Mutating a nanobody against the bacterial ATP synthase epsilon chain

The target was the bacterial epsilon chain, a small subunit of the central stalk of ATP synthase. The site combined helices rich in charged side chains with a largely hydrophobic patch where those helices met neighboring strands.

Target sequence: MVTQFNFELVSPEEKLISESAFQVTIPGQEGDVGVRAGHMSLVISMRPGVVTIQREENSVAEKIFIAGGFADIGQDHVTVLAEEAIPVANLSREKLEAELRDLEDDIKMADNDADIARIQNKKALVGVMLLSLAA

Starting nanobody: QVQLVESGGGLVQPGGRLRLSCAASGFSFNFYDMQWYRQSPGTERELVAAIRGITGAADYGDSVKGRFTISRDNAKTTVYLEMNSLKPEDTATYYCSAKNFFNTYWGRGTQVTVSS

Predicted starting complex, target first:
């Protein structure tokens, strides 16, 4: 009975995770994708959000926040190519809220529309990170 | 490959000046806050100055306010530390650091010695 598949999480600099998994959930642009062994082949783009990794059928899932990227899904593997990744357990609400305040100050100091848009995008990312702590 | 390469350290007399440079590569420089830290033997690493990625807003440790200036050139992916009115207690290895919520990168350091 095949219930396990190979899960890899890779950033541009390193392979962060390479382990067997029972189930993962991927934050796809068009909605979350739950994956178990035997899933159809699929390549999806990801929105900023949480990848969950349940290593065994009865285990607690680990949560990894990713800032975007792609997932390659197949019958016996899932490879997540993340632009940036951090375990949700390593996030701090206090630090995230402080960063939001600093980003609001940055908007007041910004002197062009391109920089404002970049700061707004970073604010949106920090907001999603804060939501991941509430779940 | 992420690299932070410090340069510009050396030996200088008290009251002198130096300019440190940190050339960065291998990451999205504009989205990282940059810092200078320093460490003397037997002490903990101390924050000297920090500069925000997009806006360039700067902050300084109390012991260097008014004497040191941090700046960044995003086009050259380089951060600078202009050090004026140097004192013997500024003697340390100076480290460049890049931080965001996902990563912290460190340079190898450059030695600054302030001595008669």

Every structure and every effect on binding described here came from computational prediction, and none was measured. Residues are numbered sequentially along each chain, without an antibody numbering scheme, and all mutations were in the nanobody.

In the starting model, the nanobody's CDR2 loop lay against the helices, where its R52 formed salt bridges with target E99 and D106. From CDR3, F101 rested on the helices, F102 reached both helix and strand residues, and N103 made a hydrogen bond to target E84.

1. The double mutant T55N and F101I was predicted to bind much more weakly than the starting design. In CDR2, T55 had made a hydrogen bond to target D106, while F101 had lain against target K95, L96, E99 and M129. The mutant could not be placed reliably on the target, and this comparison could not separate the two mutations.

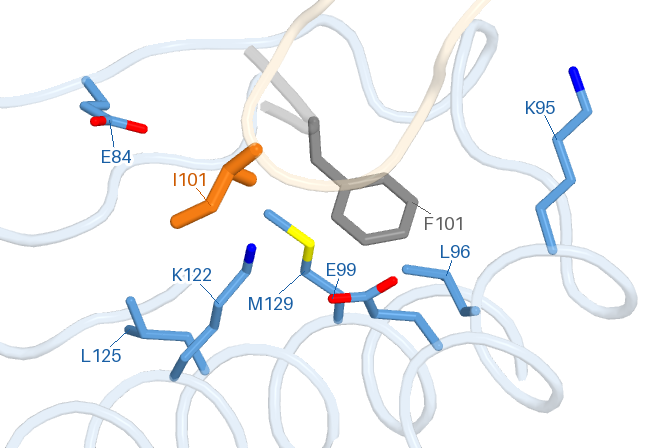
F101I is shown near target K95, L96, E99 and M129, with the old side chain in gray, the new one in orange and target residues in blue. These views use one predicted model apiece and draw its polar contacts as dashes; some don't hold up in repeat predictions, and the text doesn't count them.

2. Y32D, in CDR1, left predicted binding about the same. The tyrosine had only grazed target E84, and the aspartate found no lasting partner, which suggested that the ring contributed little. Nanobody R52 also ceased to sit near the like-charged target K122, without evident benefit. The starting design was kept.

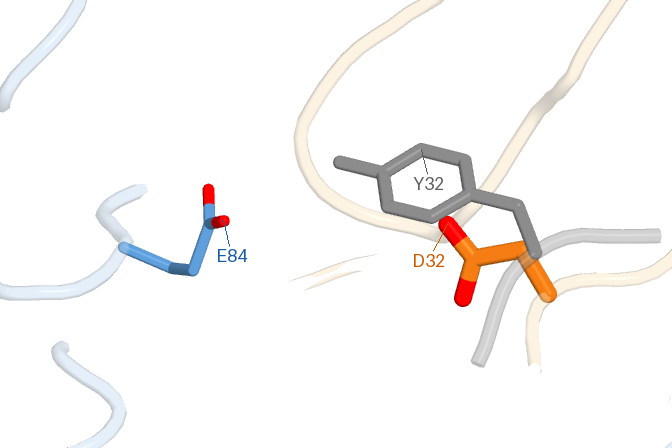
Y32D is shown beside target E84.

3. Combining R52S with F101G was computed to be strongly unfavorable. Serine lacked the charge that had paired R52 with target E99 and D106, and glycine had nothing to replace the ring against target L96 and M129. No dependable binding geometry emerged, and either loss could have been responsible.

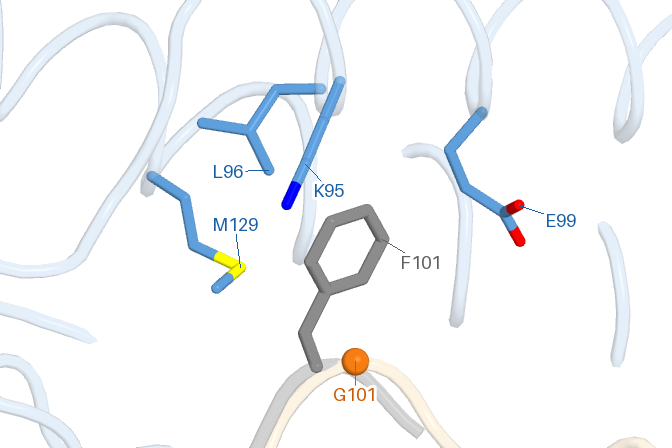
F101G is overlaid on the earlier design's pose, with target K95, L96, E99 and M129.

4. With R52H alone, the nanobody was predicted to bind far more weakly. Its position on the target became uncertain. Histidine is shorter than arginine and mostly uncharged at neutral pH, so it probably could not maintain the salt bridges to target E99 and D106.

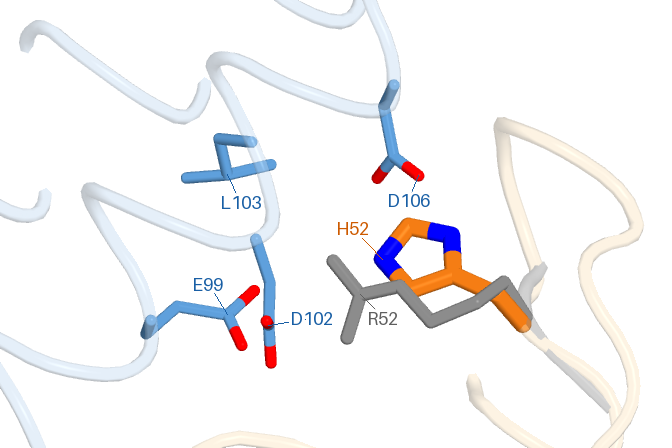
R52H is laid onto the earlier pose beside target E99, D102, L103 and D106.

5. The pair T55Y and F101V was computed to be highly unfavorable. It put a bulky ring where threonine had hydrogen-bonded to target D106, and shrank the side chain facing target L96 and M129. Without a trustworthy model of the complex, neither mutation could be singled out.

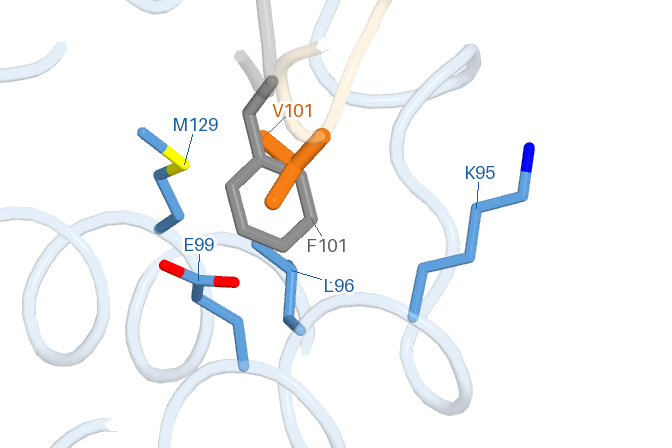
F101V is shown among target K95, L96, E99 and M129.

6. The Y32H mutant was predicted to bind more weakly, so the starting design remained the best design so far. Histidine gave up the tyrosine's marginal contact with target E84. Aspartate had lost the same contact at no apparent cost, so the contacts did not explain the difference.

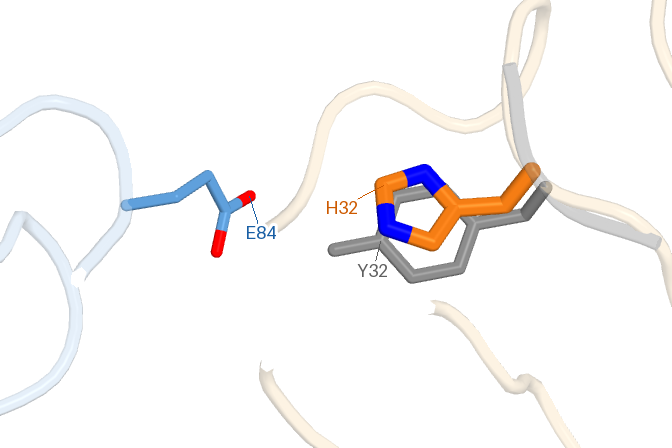
Y32H is shown next to target E84.

7. Together, F101V and T104E were computed to be favorable, and both were carried forward. Valine kept the packing against target L96, E99 and M129, though not K95, suggesting that a smaller hydrophobic group sufficed. Position 104, also in CDR3, had no persistent target contact before or after. The gain could not be assigned to either mutation, but the tolerance of valine here cast suspicion on T55Y in mutant 5.

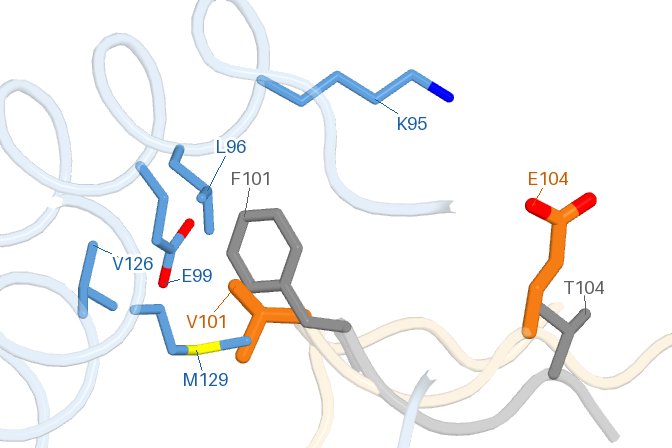
F101V and T104E are shown with target K95, L96, E99, V126 and M129.

8. Y32D, made on this new background, was computed to be roughly neutral and was not kept. The faint contact with target E84 disappeared again. Nanobody F31 gained a backbone hydrogen bond to target K122, an example of an added contact that brought no clear overall gain.

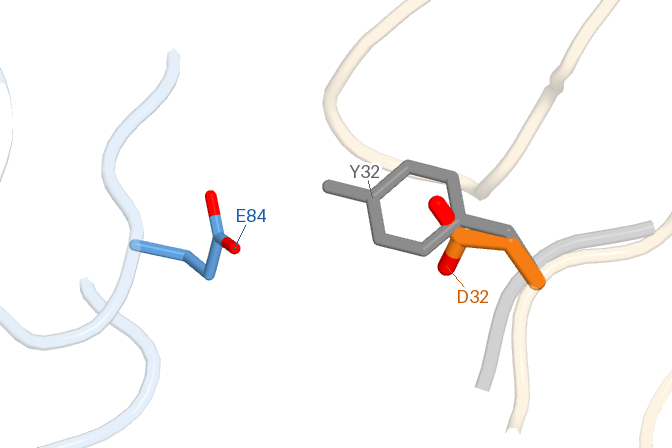
Y32D is drawn with target E84.

9. On its own, T55N was predicted to make the nanobody bind much more weakly than the best design so far. Threonine had both packed against target D106 and hydrogen-bonded to it, whereas the mutant had no convincing placement. Asparagine can also donate hydrogen bonds, so threonine's compact shape and hydroxyl position probably mattered. This mutation might have been enough to account for mutant 1.

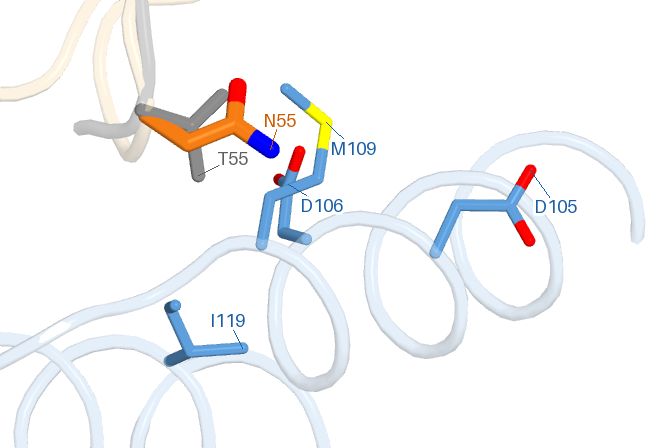
T55N is superimposed on the earlier pose near target D105, D106, M109 and I119.

10. F102E was computed to be very unfavorable. The phenylalanine had nestled among target F65, A67, E84, A85, I86, L125 and M129, and without it no reliable complex was predicted. Burying a carboxylate in this mostly nonpolar patch would likely be costly, because it must shed water and would also lie near the acidic target E84.

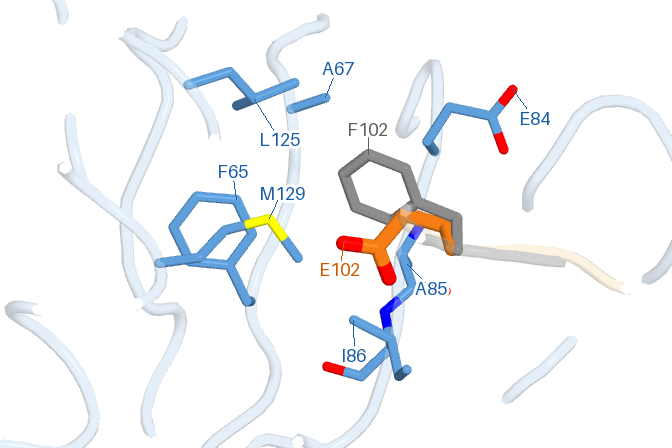
F102E is overlaid on the earlier pose among target F65, A67, E84, A85, I86, L125 and M129.

11. The R52Y mutant was predicted to bind far more weakly. In the best design so far, arginine formed salt bridges with target E99, D102 and D106, which line one side of a helix. Tyrosine offered size and a hydroxyl but no positive charge, a plausible reason why the mutant found no well-defined position.

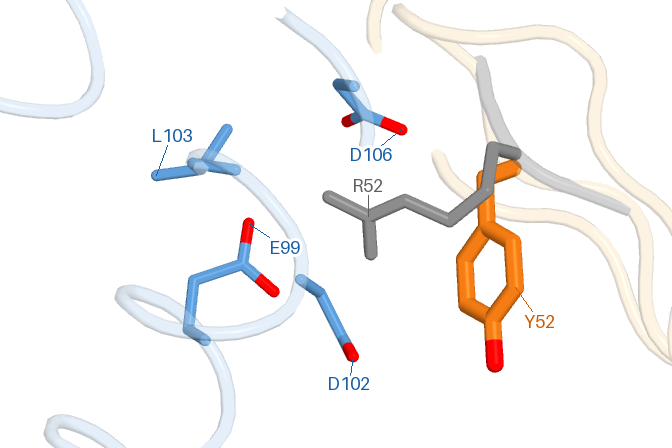
R52Y is placed on the earlier pose beside target E99, D102, L103 and D106.

12. Making R52F and I54Y together was computed to be strongly unfavorable. Phenylalanine could not pair with the target's acidic residues, and tyrosine enlarged a CDR2 side chain that had fitted against target D115, R118 and I119. The resulting complex was uncertain. Since losing arginine could have sufficed, little was learned about nanobody position 54.

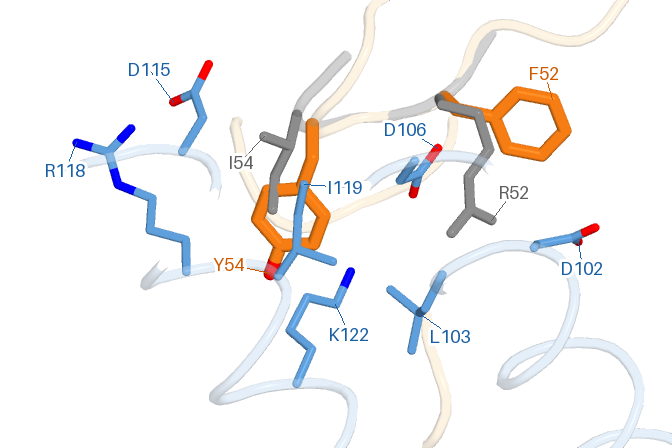
R52F and I54Y are laid onto the earlier pose near target D102, D106, D115, R118 and I119.

13. With V101G, the nanobody was predicted to bind much more weakly. Valine had covered target L96, E99 and M129, while the glycine mutant could not be positioned with confidence. Removing the side chain probably sacrificed hydrophobic packing and may also have made CDR3 more flexible.

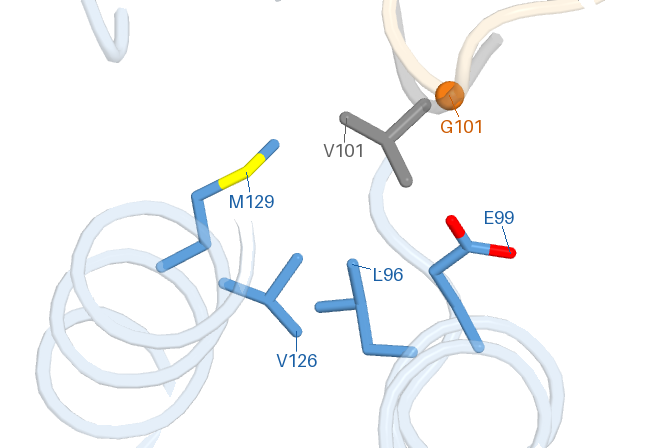
V101G is overlaid on the earlier pose with target L96, E99, V126 and M129.

14. The N30D mutant was predicted to bind more tightly and became the best design so far. This CDR1 asparagine had made no stable target contact, but aspartate formed a salt bridge with target R118, and neighboring nanobody F31 came to rest against target K122. Adding a complementary charge with almost no change in size was a likely source of the gain.

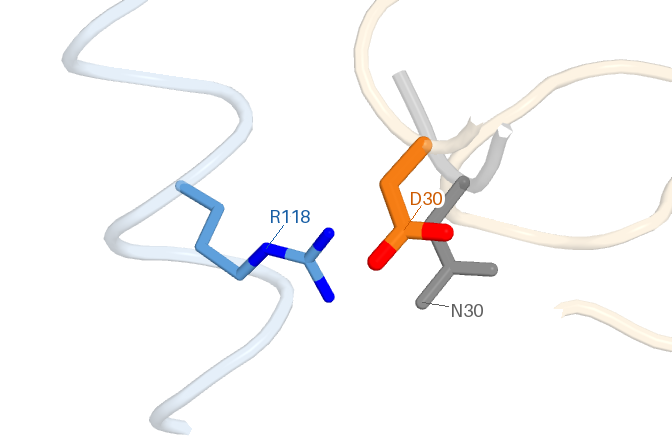
N30D is shown with target R118.

15. Y32R was computed to be favorable and was carried forward. In the preceding design, tyrosine had made a hydrogen bond to target E84, yet arginine held no consistent contact. Nanobody F31 shifted from target K122 to R118, nanobody R52 added packing against target D102, and nanobody T55 did so against target M109. Meanwhile, nanobody D30 lost its salt bridge. The benefit may have come from this resettling or from longer-range attraction to nearby acidic target residues, but the contacts left the cause open.

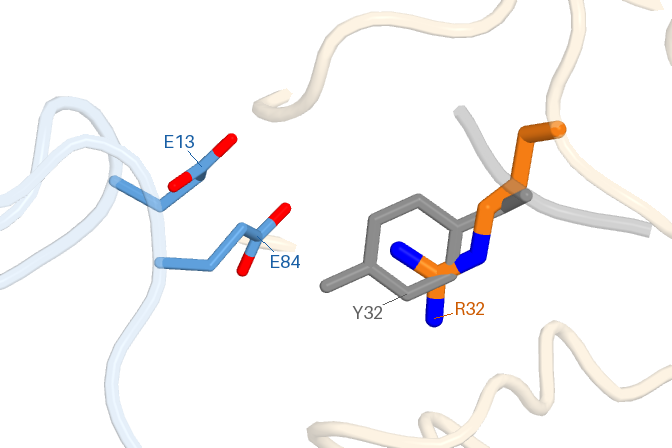
Y32R is shown with target E13 and E84.

16. N100H, in CDR3, was predicted to make the nanobody bind far more weakly. Asparagine had brushed target E84, and histidine lightly touched target K122 instead. Such slight contacts did not account for so large an effect, although the asparagine might have helped to shape the loop.

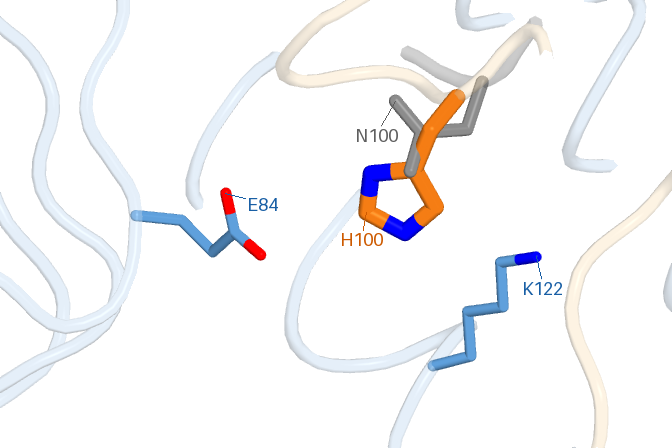
N100H is drawn with target E84 and K122.

17. R52G was computed to be highly unfavorable. Glycine removed both the charge that had engaged target E99, D102 and D106 and the side chain that had lain against the two aspartates. As with histidine and tyrosine, no credible binding arrangement remained, consistent with a need for a long, positive side chain.

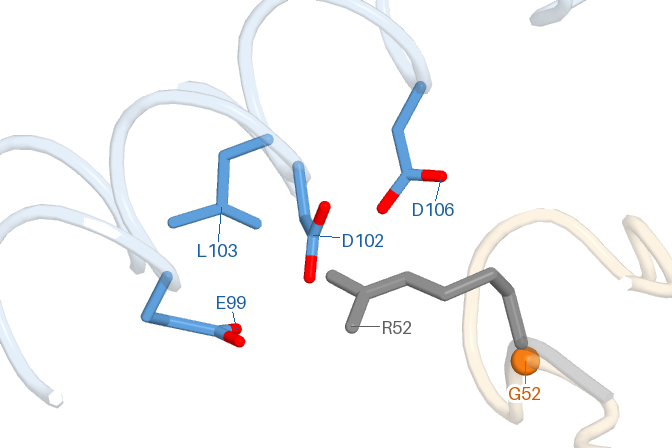
R52G is superimposed on the earlier pose beside target E99, D102, L103 and D106.

18. The mutant carrying S28R and V101R was predicted to bind much more weakly and was set aside. In CDR1, S28 had only skimmed target E13, whereas V101 had packed against target L96, E99 and M129. The mutant's placement was unreliable. A long, charged side chain may have suited the valine's niche poorly despite the nearby glutamate, but neither mutation was tested alone.

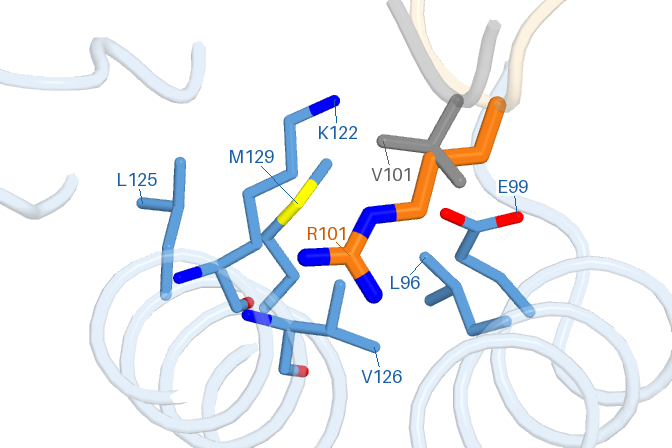
V101R is overlaid on the earlier pose among target L96, E99, K122, L125, V126 and M129.

The best design overall was mutant 15, which carried N30D, Y32R, F101V and T104E. It was predicted to bind much more tightly than the starting nanobody, and its interface was modelled with confidence.

Final nanobody: QVQLVESGGGLVQPGGRLRLSCAASGFSFDFRDMQWYRQSPGTERELVAAIRGITGAADYGDSVKGRFTISRDNAKTTVYLEMNSLKPEDTATYYCSAKNVFNEYWGRGTQVTVSS

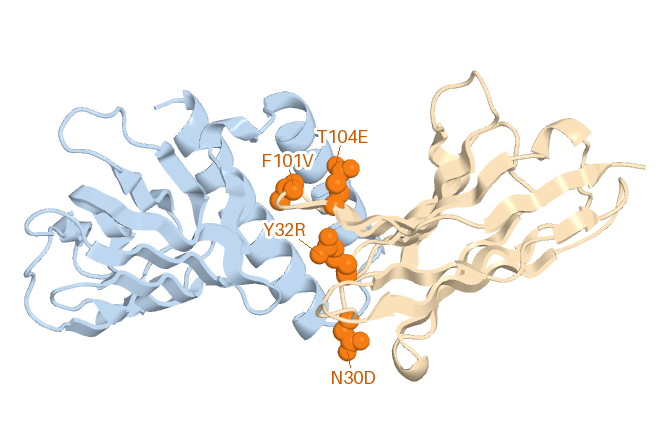
The whole final complex is shown with the target in pale blue, the nanobody in pale orange and the side chains that differ from the start as orange spheres.

Taken together, the predictions favored a binder that met the target's acidic helix face with positive charge and its nonpolar patch with hydrophobic side chains. In CDR2, this meant arginine at 52 against target E99, D102 and D106, with a compact threonine at 55 hydrogen-bonded to target D106. In CDR3, it meant phenylalanine at 102 between strands and helix, and a hydrophobic residue such as valine at 101 against target L96 and M129. Nanobody F27, F31, I54 and N103 supplied further contacts, though their individual importance was not established.

Around this core, the predictions favored aspartate at nanobody position 30 and arginine at 32, although neither held a steady contact in the final model, and supported glutamate at 104 only in combination with valine at 101. They argued against replacing the nanobody's R52, putting asparagine at 55, stripping position 101 to glycine, placing an acid at 102, or introducing histidine at 32 or 100.